Nanobody variants against a bacterial plasmid stabilization protein

The target was a bacterial plasmid stabilization protein: MTYRVQITRAAAKTIQALDKPIRRRVLTAIEGLATNPRPHGCVKLTGHDAWRIRVGDYRIVYEIHDAVLLIIVIDAGHRREIYRD

The starting nanobody, numbered sequentially along its chain, was: QVQLQESGGGLVQAGGSLRLSCAASGRDANIVQTGWYRQAPGKEREFVATINILGDDLYADSVKGRFTISRDNAKNTVYLQMNSLKPEDTAVYYCAADTYVQFTYPDDEDYYDYWGQGTQVTVSS

A model of the two together, with the target as the first chain:
Amino acid sequence: MTYRVQITRAAAKTIQALDKPIRRRVLTAIEGLATNPRPHGCVKLTGHDAWRIRVGDYRIVYEIHDAVLLIIVIDAGHRREIYRD
Amino acid sequence: QVQLQESGGGLVQAGGSLRLSCAASGRDANIVQTGWYRQAPGKEREFVATINILGDDLYADSVKGRFTISRDNAKNTVYLQMNSLKPEDTAVYYCAADTYVQFTYPDDEDYYDYWGQGTQVTVSS
């Protein structure tokens, strides 16, 4: 079962700004979500309909829409950024 | 609202070159995916090429090696350089754009929300 993967503008701009080695790793992890939307180490964010995986010092936040086989990557950020209240 | 304006079309002899431009404007012109489609008289619209702000591109087999898509982020403009043109390339060329990167199926026209009005390219023998 293969999901369509979309990336928001905000997430894409953050990914564009990454150094090539980490950008490649992040994009490879995002590609993997198409066939495995809930990989080992994924975490559902409490109180949100969103999920998080980690790639190095970065976290990738995404939504899973199982009914339409769609994943939307909504955020990519450094682990030290303030993320939650 | 995003508005797309194509330019650069015209009449050219076979073997010639043209460069098409697609400029995005509007209050919230946050375009991250831009593609080109074309439609010849009596034919269905077909995919030509697409590019996103991450630098990924994709080309239809019929234009690979002859056409190059590129993006100028500073001007919010995407170009289609068309070399070695053939009479079969004659069509109206449409710019299509979206505010999401279409990571897995970037050639699927159903996922482009914004479309230009088209520019005519005519390649004569």

All structures and outcomes were computed rather than measured, with each effect judged by comparing predicted interfaces.

The first design changed threonine 104 to tyrosine in the binder's CDR3 loop. The threonine lay against target Val5 and hydrogen-bonded to its backbone. The mutation was predicted to be severely damaging and was dropped. The model found no convincing binding arrangement, perhaps because a bulky ring could not fit so close to the target's strand.

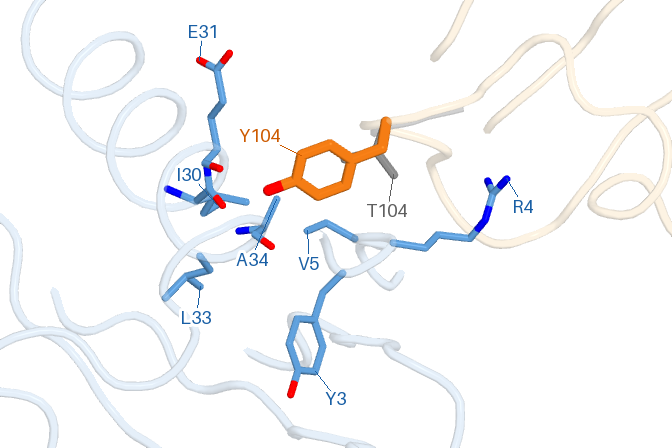
Threonine 104 to tyrosine is laid onto the earlier pose near target Val5, Ile30 and Ala34, with the old side chain gray, the new one orange and target residues blue. The close-ups each come from a single predicted structure, whose polar contacts are dashed; the description keeps to bonds found in a majority of the models.

In CDR1, asparagine 30 to arginine replaced a residue resting against target Arg9. Predicted binding was essentially unchanged, and the asparagine stayed. The new arginine only grazed Arg9, suggesting that close packing here mattered little.

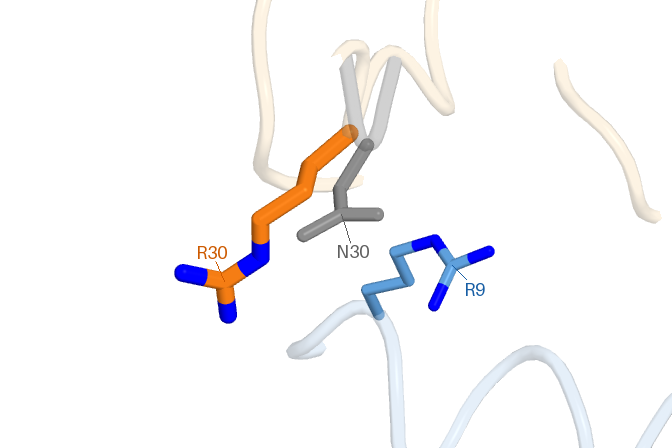
Asparagine 30 to arginine is shown beside target Arg9.

Tyrosine 111 to phenylalanine removed the hydroxyl from a CDR3 ring that leaned on target Arg4. The mutation was predicted to be tolerated, though it was not adopted. Phenylalanine made the same contact, so the hydroxyl appeared dispensable.

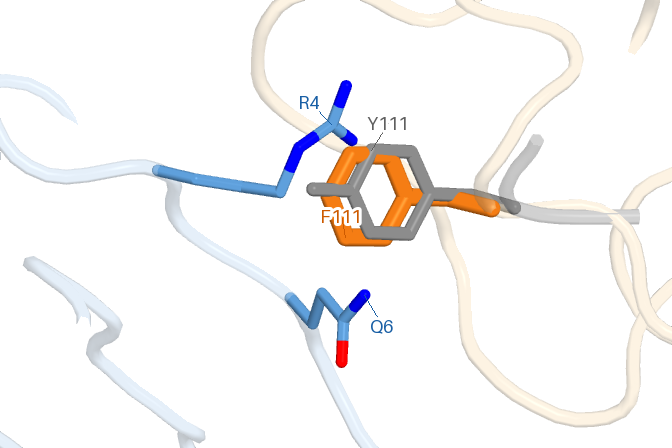
Tyrosine 111 to phenylalanine is shown with target Arg4 and Gln6.

Aspartate 108 to serine removed a CDR3 charge that formed a salt bridge with target Arg4. This design was a far poorer predicted binder, and the aspartate remained. No reliable complex emerged. The aspartate may have mattered through charge pairing, through shaping the loop, or both.

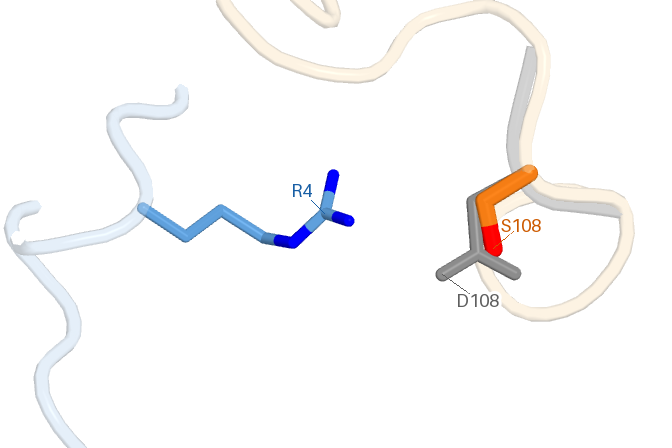
Aspartate 108 to serine is laid onto the earlier pose beside target Arg4.

Threonine 99 to aspartate altered a CDR3 residue that only brushed target Arg9. The mutation was expected to enhance affinity, and this became the best design so far. Asp99 formed a salt bridge with Arg9, so the gain probably came from turning a marginal contact into a pairing of opposite charges.

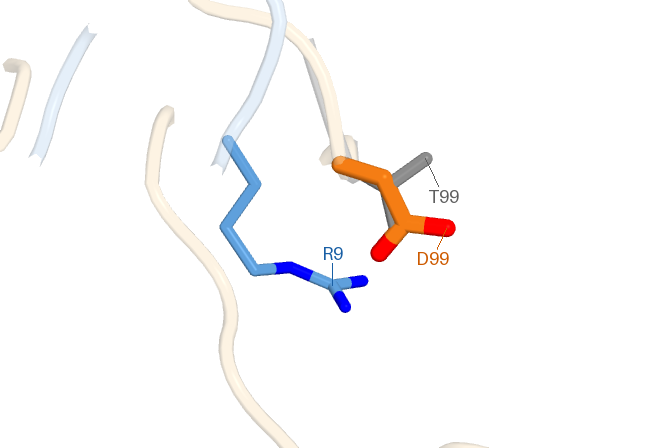
Threonine 99 to aspartate is shown beside target Arg9.

Phenylalanine 103 to leucine came next in CDR3. The ring touched target Val5 and Ile7 on the strand and Leu27, Ile30 and Glu31 on a helix, while its backbone hydrogen-bonded to that of Val5. The mutation was predicted to diminish binding and was set aside. Leucine kept the backbone bond but lost Ile7 and Leu27, although binder Leu54 now reached Leu27. The smaller side chain probably underfilled this largely hydrophobic site.

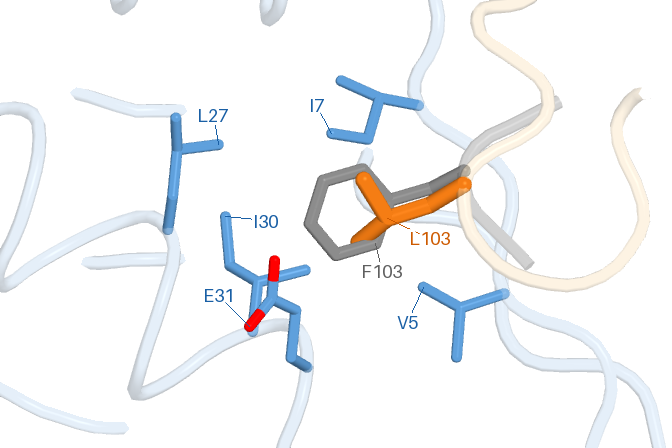
Phenylalanine 103 to leucine is shown among target Val5, Ile7, Leu27, Ile30 and Glu31.

Aspartate 113 to alanine changed a CDR3 residue with no lasting target contact. By the model, the design was about as likely to bind as the best design so far, which stood. Alanine made no steady contact either, suggesting that this charge contributed little.

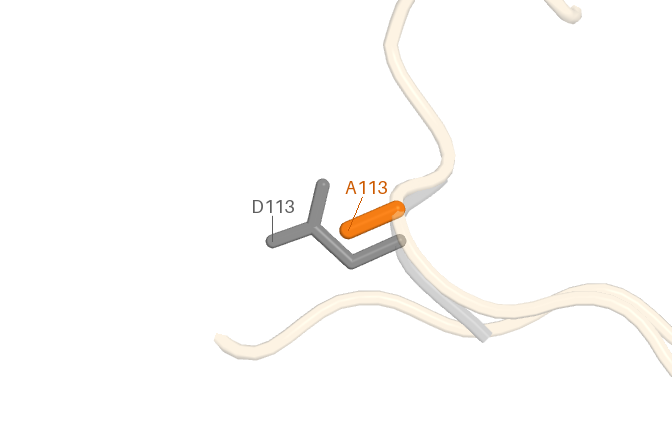
Aspartate 113 to alanine is shown with no target residue close enough to draw.

Tyrosine 111 to isoleucine exchanged the binder's ring beside target Arg4 for a branched side chain. The result was a poorer predicted binder and was not kept. Isoleucine still touched Arg4, but binder Phe103 lost target Ile30, and binder Tyr105 lost target Thr2. Since phenylalanine had been tolerated, a flat aromatic ring here may have helped seat the whole loop.

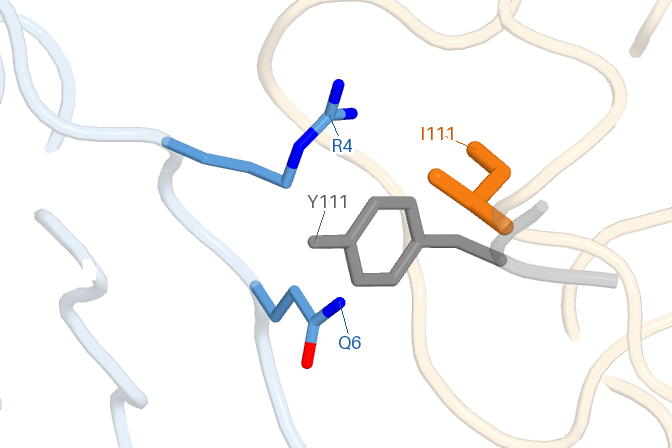
Tyrosine 111 to isoleucine is shown with target Arg4 and Gln6.

Tyrosine 100 to glutamine replaced a CDR3 ring lying across target Gln6, Thr8 and Ile72. It was expected to reduce affinity sharply, so the tyrosine stayed. The model could not place the binder with confidence. A flexible, polar glutamine probably could not cover this surface as the broad ring had.

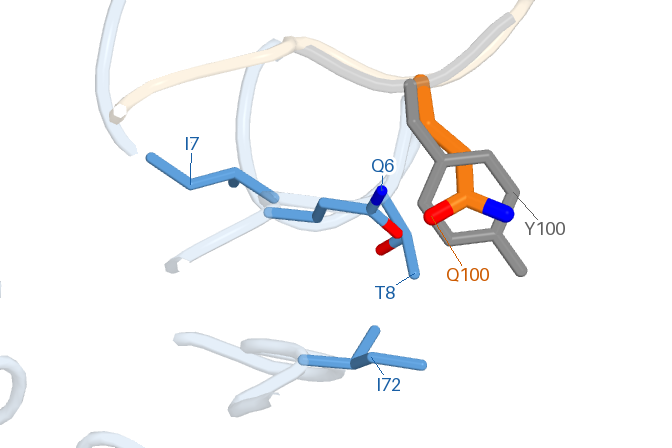
Tyrosine 100 to glutamine is shown with target Gln6, Ile7, Thr8 and Ile72.

In CDR2, isoleucine 53 to arginine changed a residue that sat against Ala12 and Lys13 on a target helix and hydrogen-bonded through its backbone to target Gln16. The model made this design far less likely to bind, and it was discarded. Its placement was uncertain, but a long, positive side chain may have been crowded by the helix and repelled by target Arg9 and Lys13.

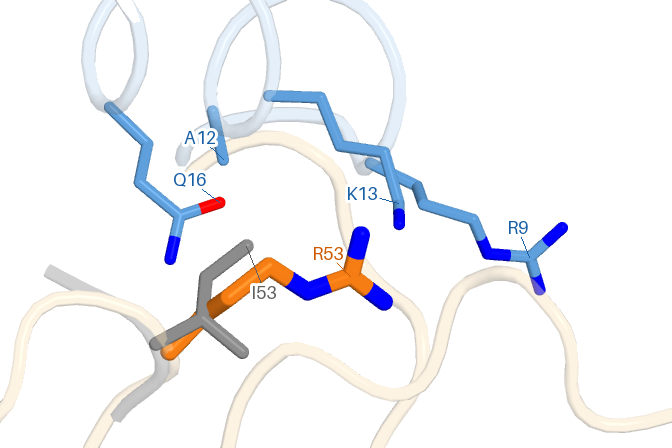
Isoleucine 53 to arginine is laid onto the earlier pose near target Arg9, Ala12, Lys13 and Gln16.

Aspartate 56 to glycine removed a CDR2 side chain that had no consistent contact with the target. The mutation was predicted to be advantageous and joined Asp99 in the best design so far. Glycine also lacked a steady partner, so the contacts did not explain the gain. Its backbone freedom may have suited the loop.

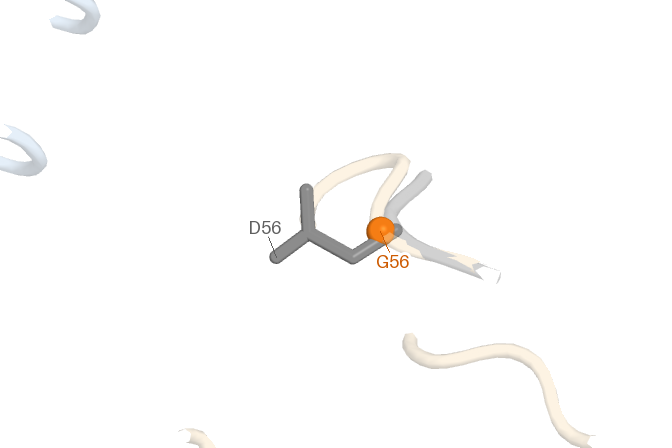
Aspartate 56 to glycine is shown with no target residue near enough to draw.

Phenylalanine 103 to leucine was then tried with Gly56 present, again replacing the binder's ring between the target's strand and helix. It was predicted to be damaging here too, and phenylalanine was retained. Leucine once more lost target Ile7 and Leu27 while binder Leu54 picked up Leu27, supporting the idea that the site needed the larger side chain.

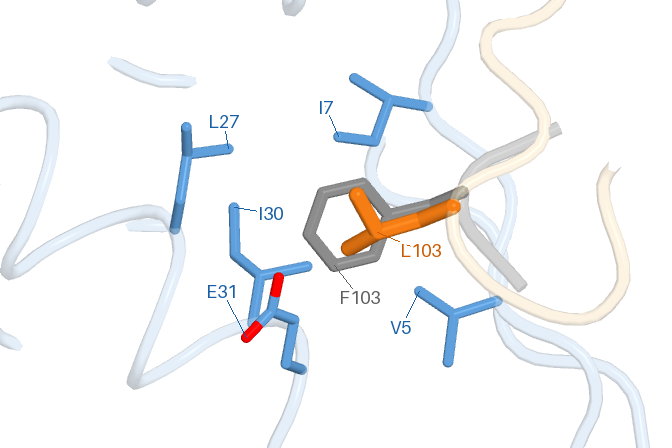
Phenylalanine 103 to leucine is shown with target Val5, Ile7, Leu27, Ile30 and Glu31.

Threonine 104 to aspartate changed a binder residue that now hydrogen-bonded to target Arg4 through its backbone, and to the backbone of target Val5 through both backbone and side chain. It also nestled against Val5. The mutation was predicted to diminish binding greatly and was dropped. No dependable structure resulted. Together with the tyrosine result, this suggested a need for a small, neutral hydrogen-bonding side chain.

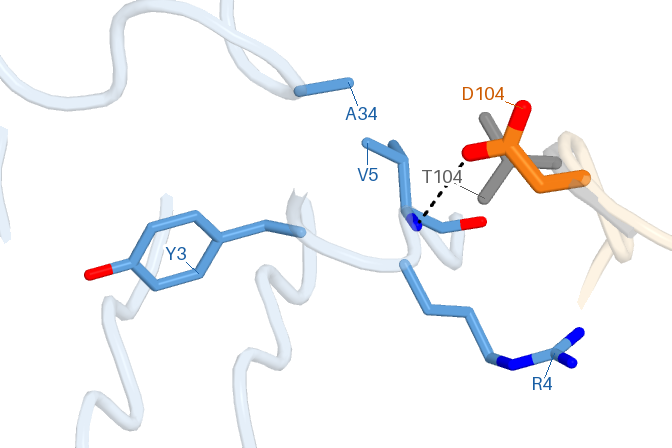
Threonine 104 to aspartate is shown with target Tyr3, Arg4, Val5 and Ala34.

Tyrosine 105 to histidine altered a CDR3 residue that touched target Thr2 and Arg4 and hydrogen-bonded to Arg4 through its backbone. This was a better predicted binder and became the best design so far. Histidine kept only the backbone bond. Around Arg4, binder Gln102 gained a hydrogen bond, while binder Thr104 lost its bond and Asp108 its salt bridge. The smaller ring may have let Arg4 settle more favorably. Evidently the Asp108 bridge was not essential in this setting.

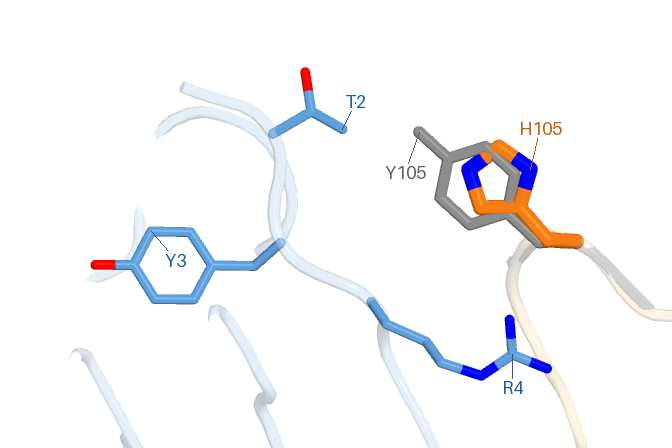
Tyrosine 105 to histidine is shown with target Thr2, Tyr3 and Arg4.

Aspartate 99 to arginine reversed the binder charge paired with target Arg9. Expected affinity fell steeply, and the aspartate was kept. Arg99 scarcely reached Arg9, and binder Ile53 lost its packing against target Gln16, although binder Thr104 and Asp108 regained their links to target Arg4. Losing the salt bridge and bringing like charges together probably explained the fall.

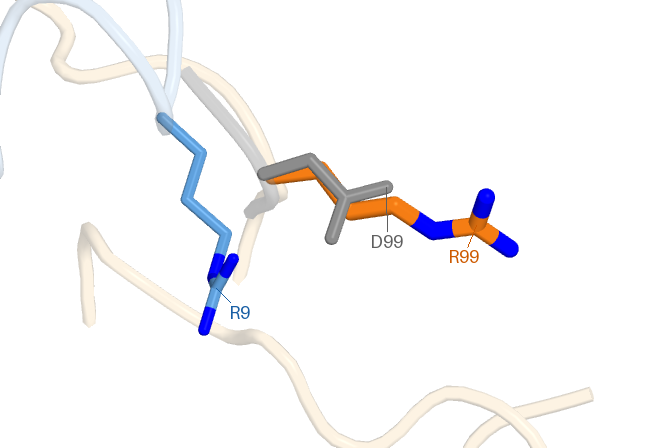
Aspartate 99 to arginine is shown beside target Arg9.

Glutamine 102 to tyrosine replaced a CDR3 residue that hydrogen-bonded to target Arg4 and Gln6 and rested on Gln6. The mutation was predicted to be highly damaging and was rejected. Tyrosine still touched Gln6 but made neither bond, and binder Phe103 lost target Ile7, Leu27 and Ile30. New contacts with Arg4 from binder His105 and Tyr111 did not compensate. The ring may have both broken the polar network and displaced its neighbor.

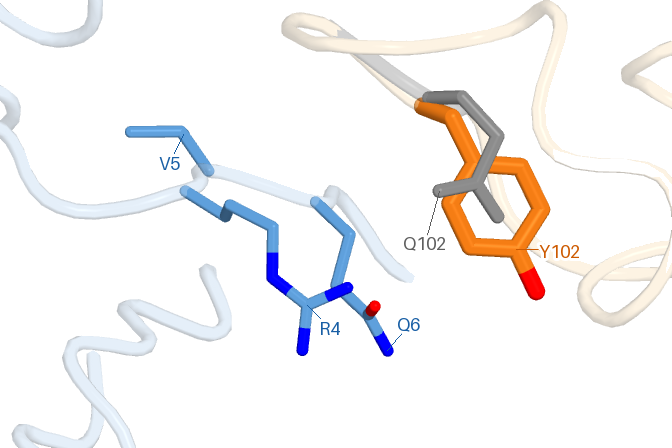
Glutamine 102 to tyrosine is shown with target Arg4, Val5 and Gln6.

Leucine 54 to valine shortened a CDR2 side chain touching target Ala12, Ile15, Gln16 and Leu27. It was predicted to be tolerated but was not carried forward. Valine lost only Gln16, and binder Asp108 regained its bridge to target Arg4. A smaller hydrophobic residue apparently covered this patch adequately.

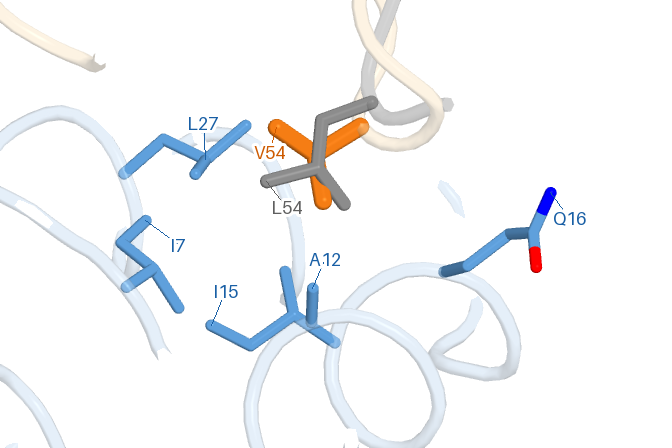
Leucine 54 to valine is shown with target Ala12, Ile15, Gln16 and Leu27.

Isoleucine 53 to leucine reshaped the binder side chain lying against target Ala12, Lys13 and Gln16. Expected affinity stayed about level, and isoleucine remained. Leucine preserved those contacts and the backbone bond to Gln16, while binder Thr104 and Asp108 reconnected with target Arg4. Given the arginine result, an uncharged residue of moderate size seemed to matter more than exact branching.

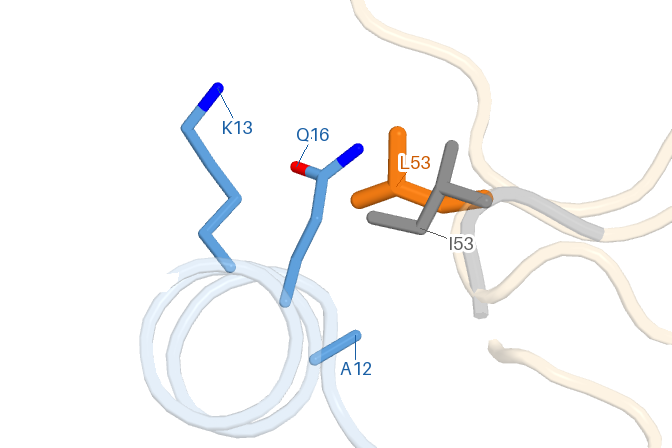
Isoleucine 53 to leucine is shown with target Ala12, Lys13 and Gln16.

The best design overall combined threonine 99 to aspartate, aspartate 56 to glycine and tyrosine 105 to histidine. It was a far better predicted binder than the start, with a confidently modelled interface, and its sequence was: QVQLQESGGGLVQAGGSLRLSCAASGRDANIVQTGWYRQAPGKEREFVATINILGGDLYADSVKGRFTISRDNAKNTVYLQMNSLKPEDTAVYYCAADDYVQFTHPDDEDYYDYWGQGTQVTVSS

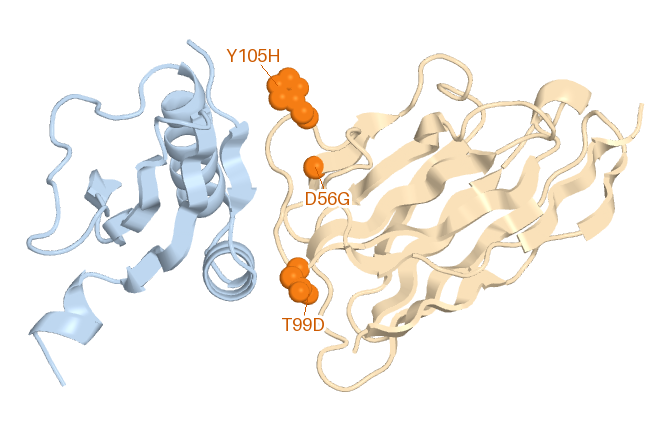
The whole complex is shown with the target pale blue, the binder pale orange and the side chains that differ from the start as orange spheres.

The predictions favored a binder whose CDR3 ran along the target's strand, with Val101, Phe103 and Thr104 pairing backbone to backbone with target Ile7 and Val5. That stretch of the binder did best with a broad ring at 100, a hydrogen-bonding glutamine at 102, phenylalanine between strand and helix at 103, and a small, neutral threonine at 104. Near target Arg4, the model preferred histidine over tyrosine at binder position 105, an aromatic ring at 111 and aspartate at 108, even though its salt bridge came and went. Target Arg9 was best met by a negative charge at 99.

In CDR2, the predictions favored moderate hydrophobic side chains at 53 and 54 against the target's helices, and glycine at 56. They disfavored arginine at 53 or 99 beside the target's positive charges, tyrosine at 102 or 104, aspartate at 104, and loss of the aromatic rings at 100, 103 and 111.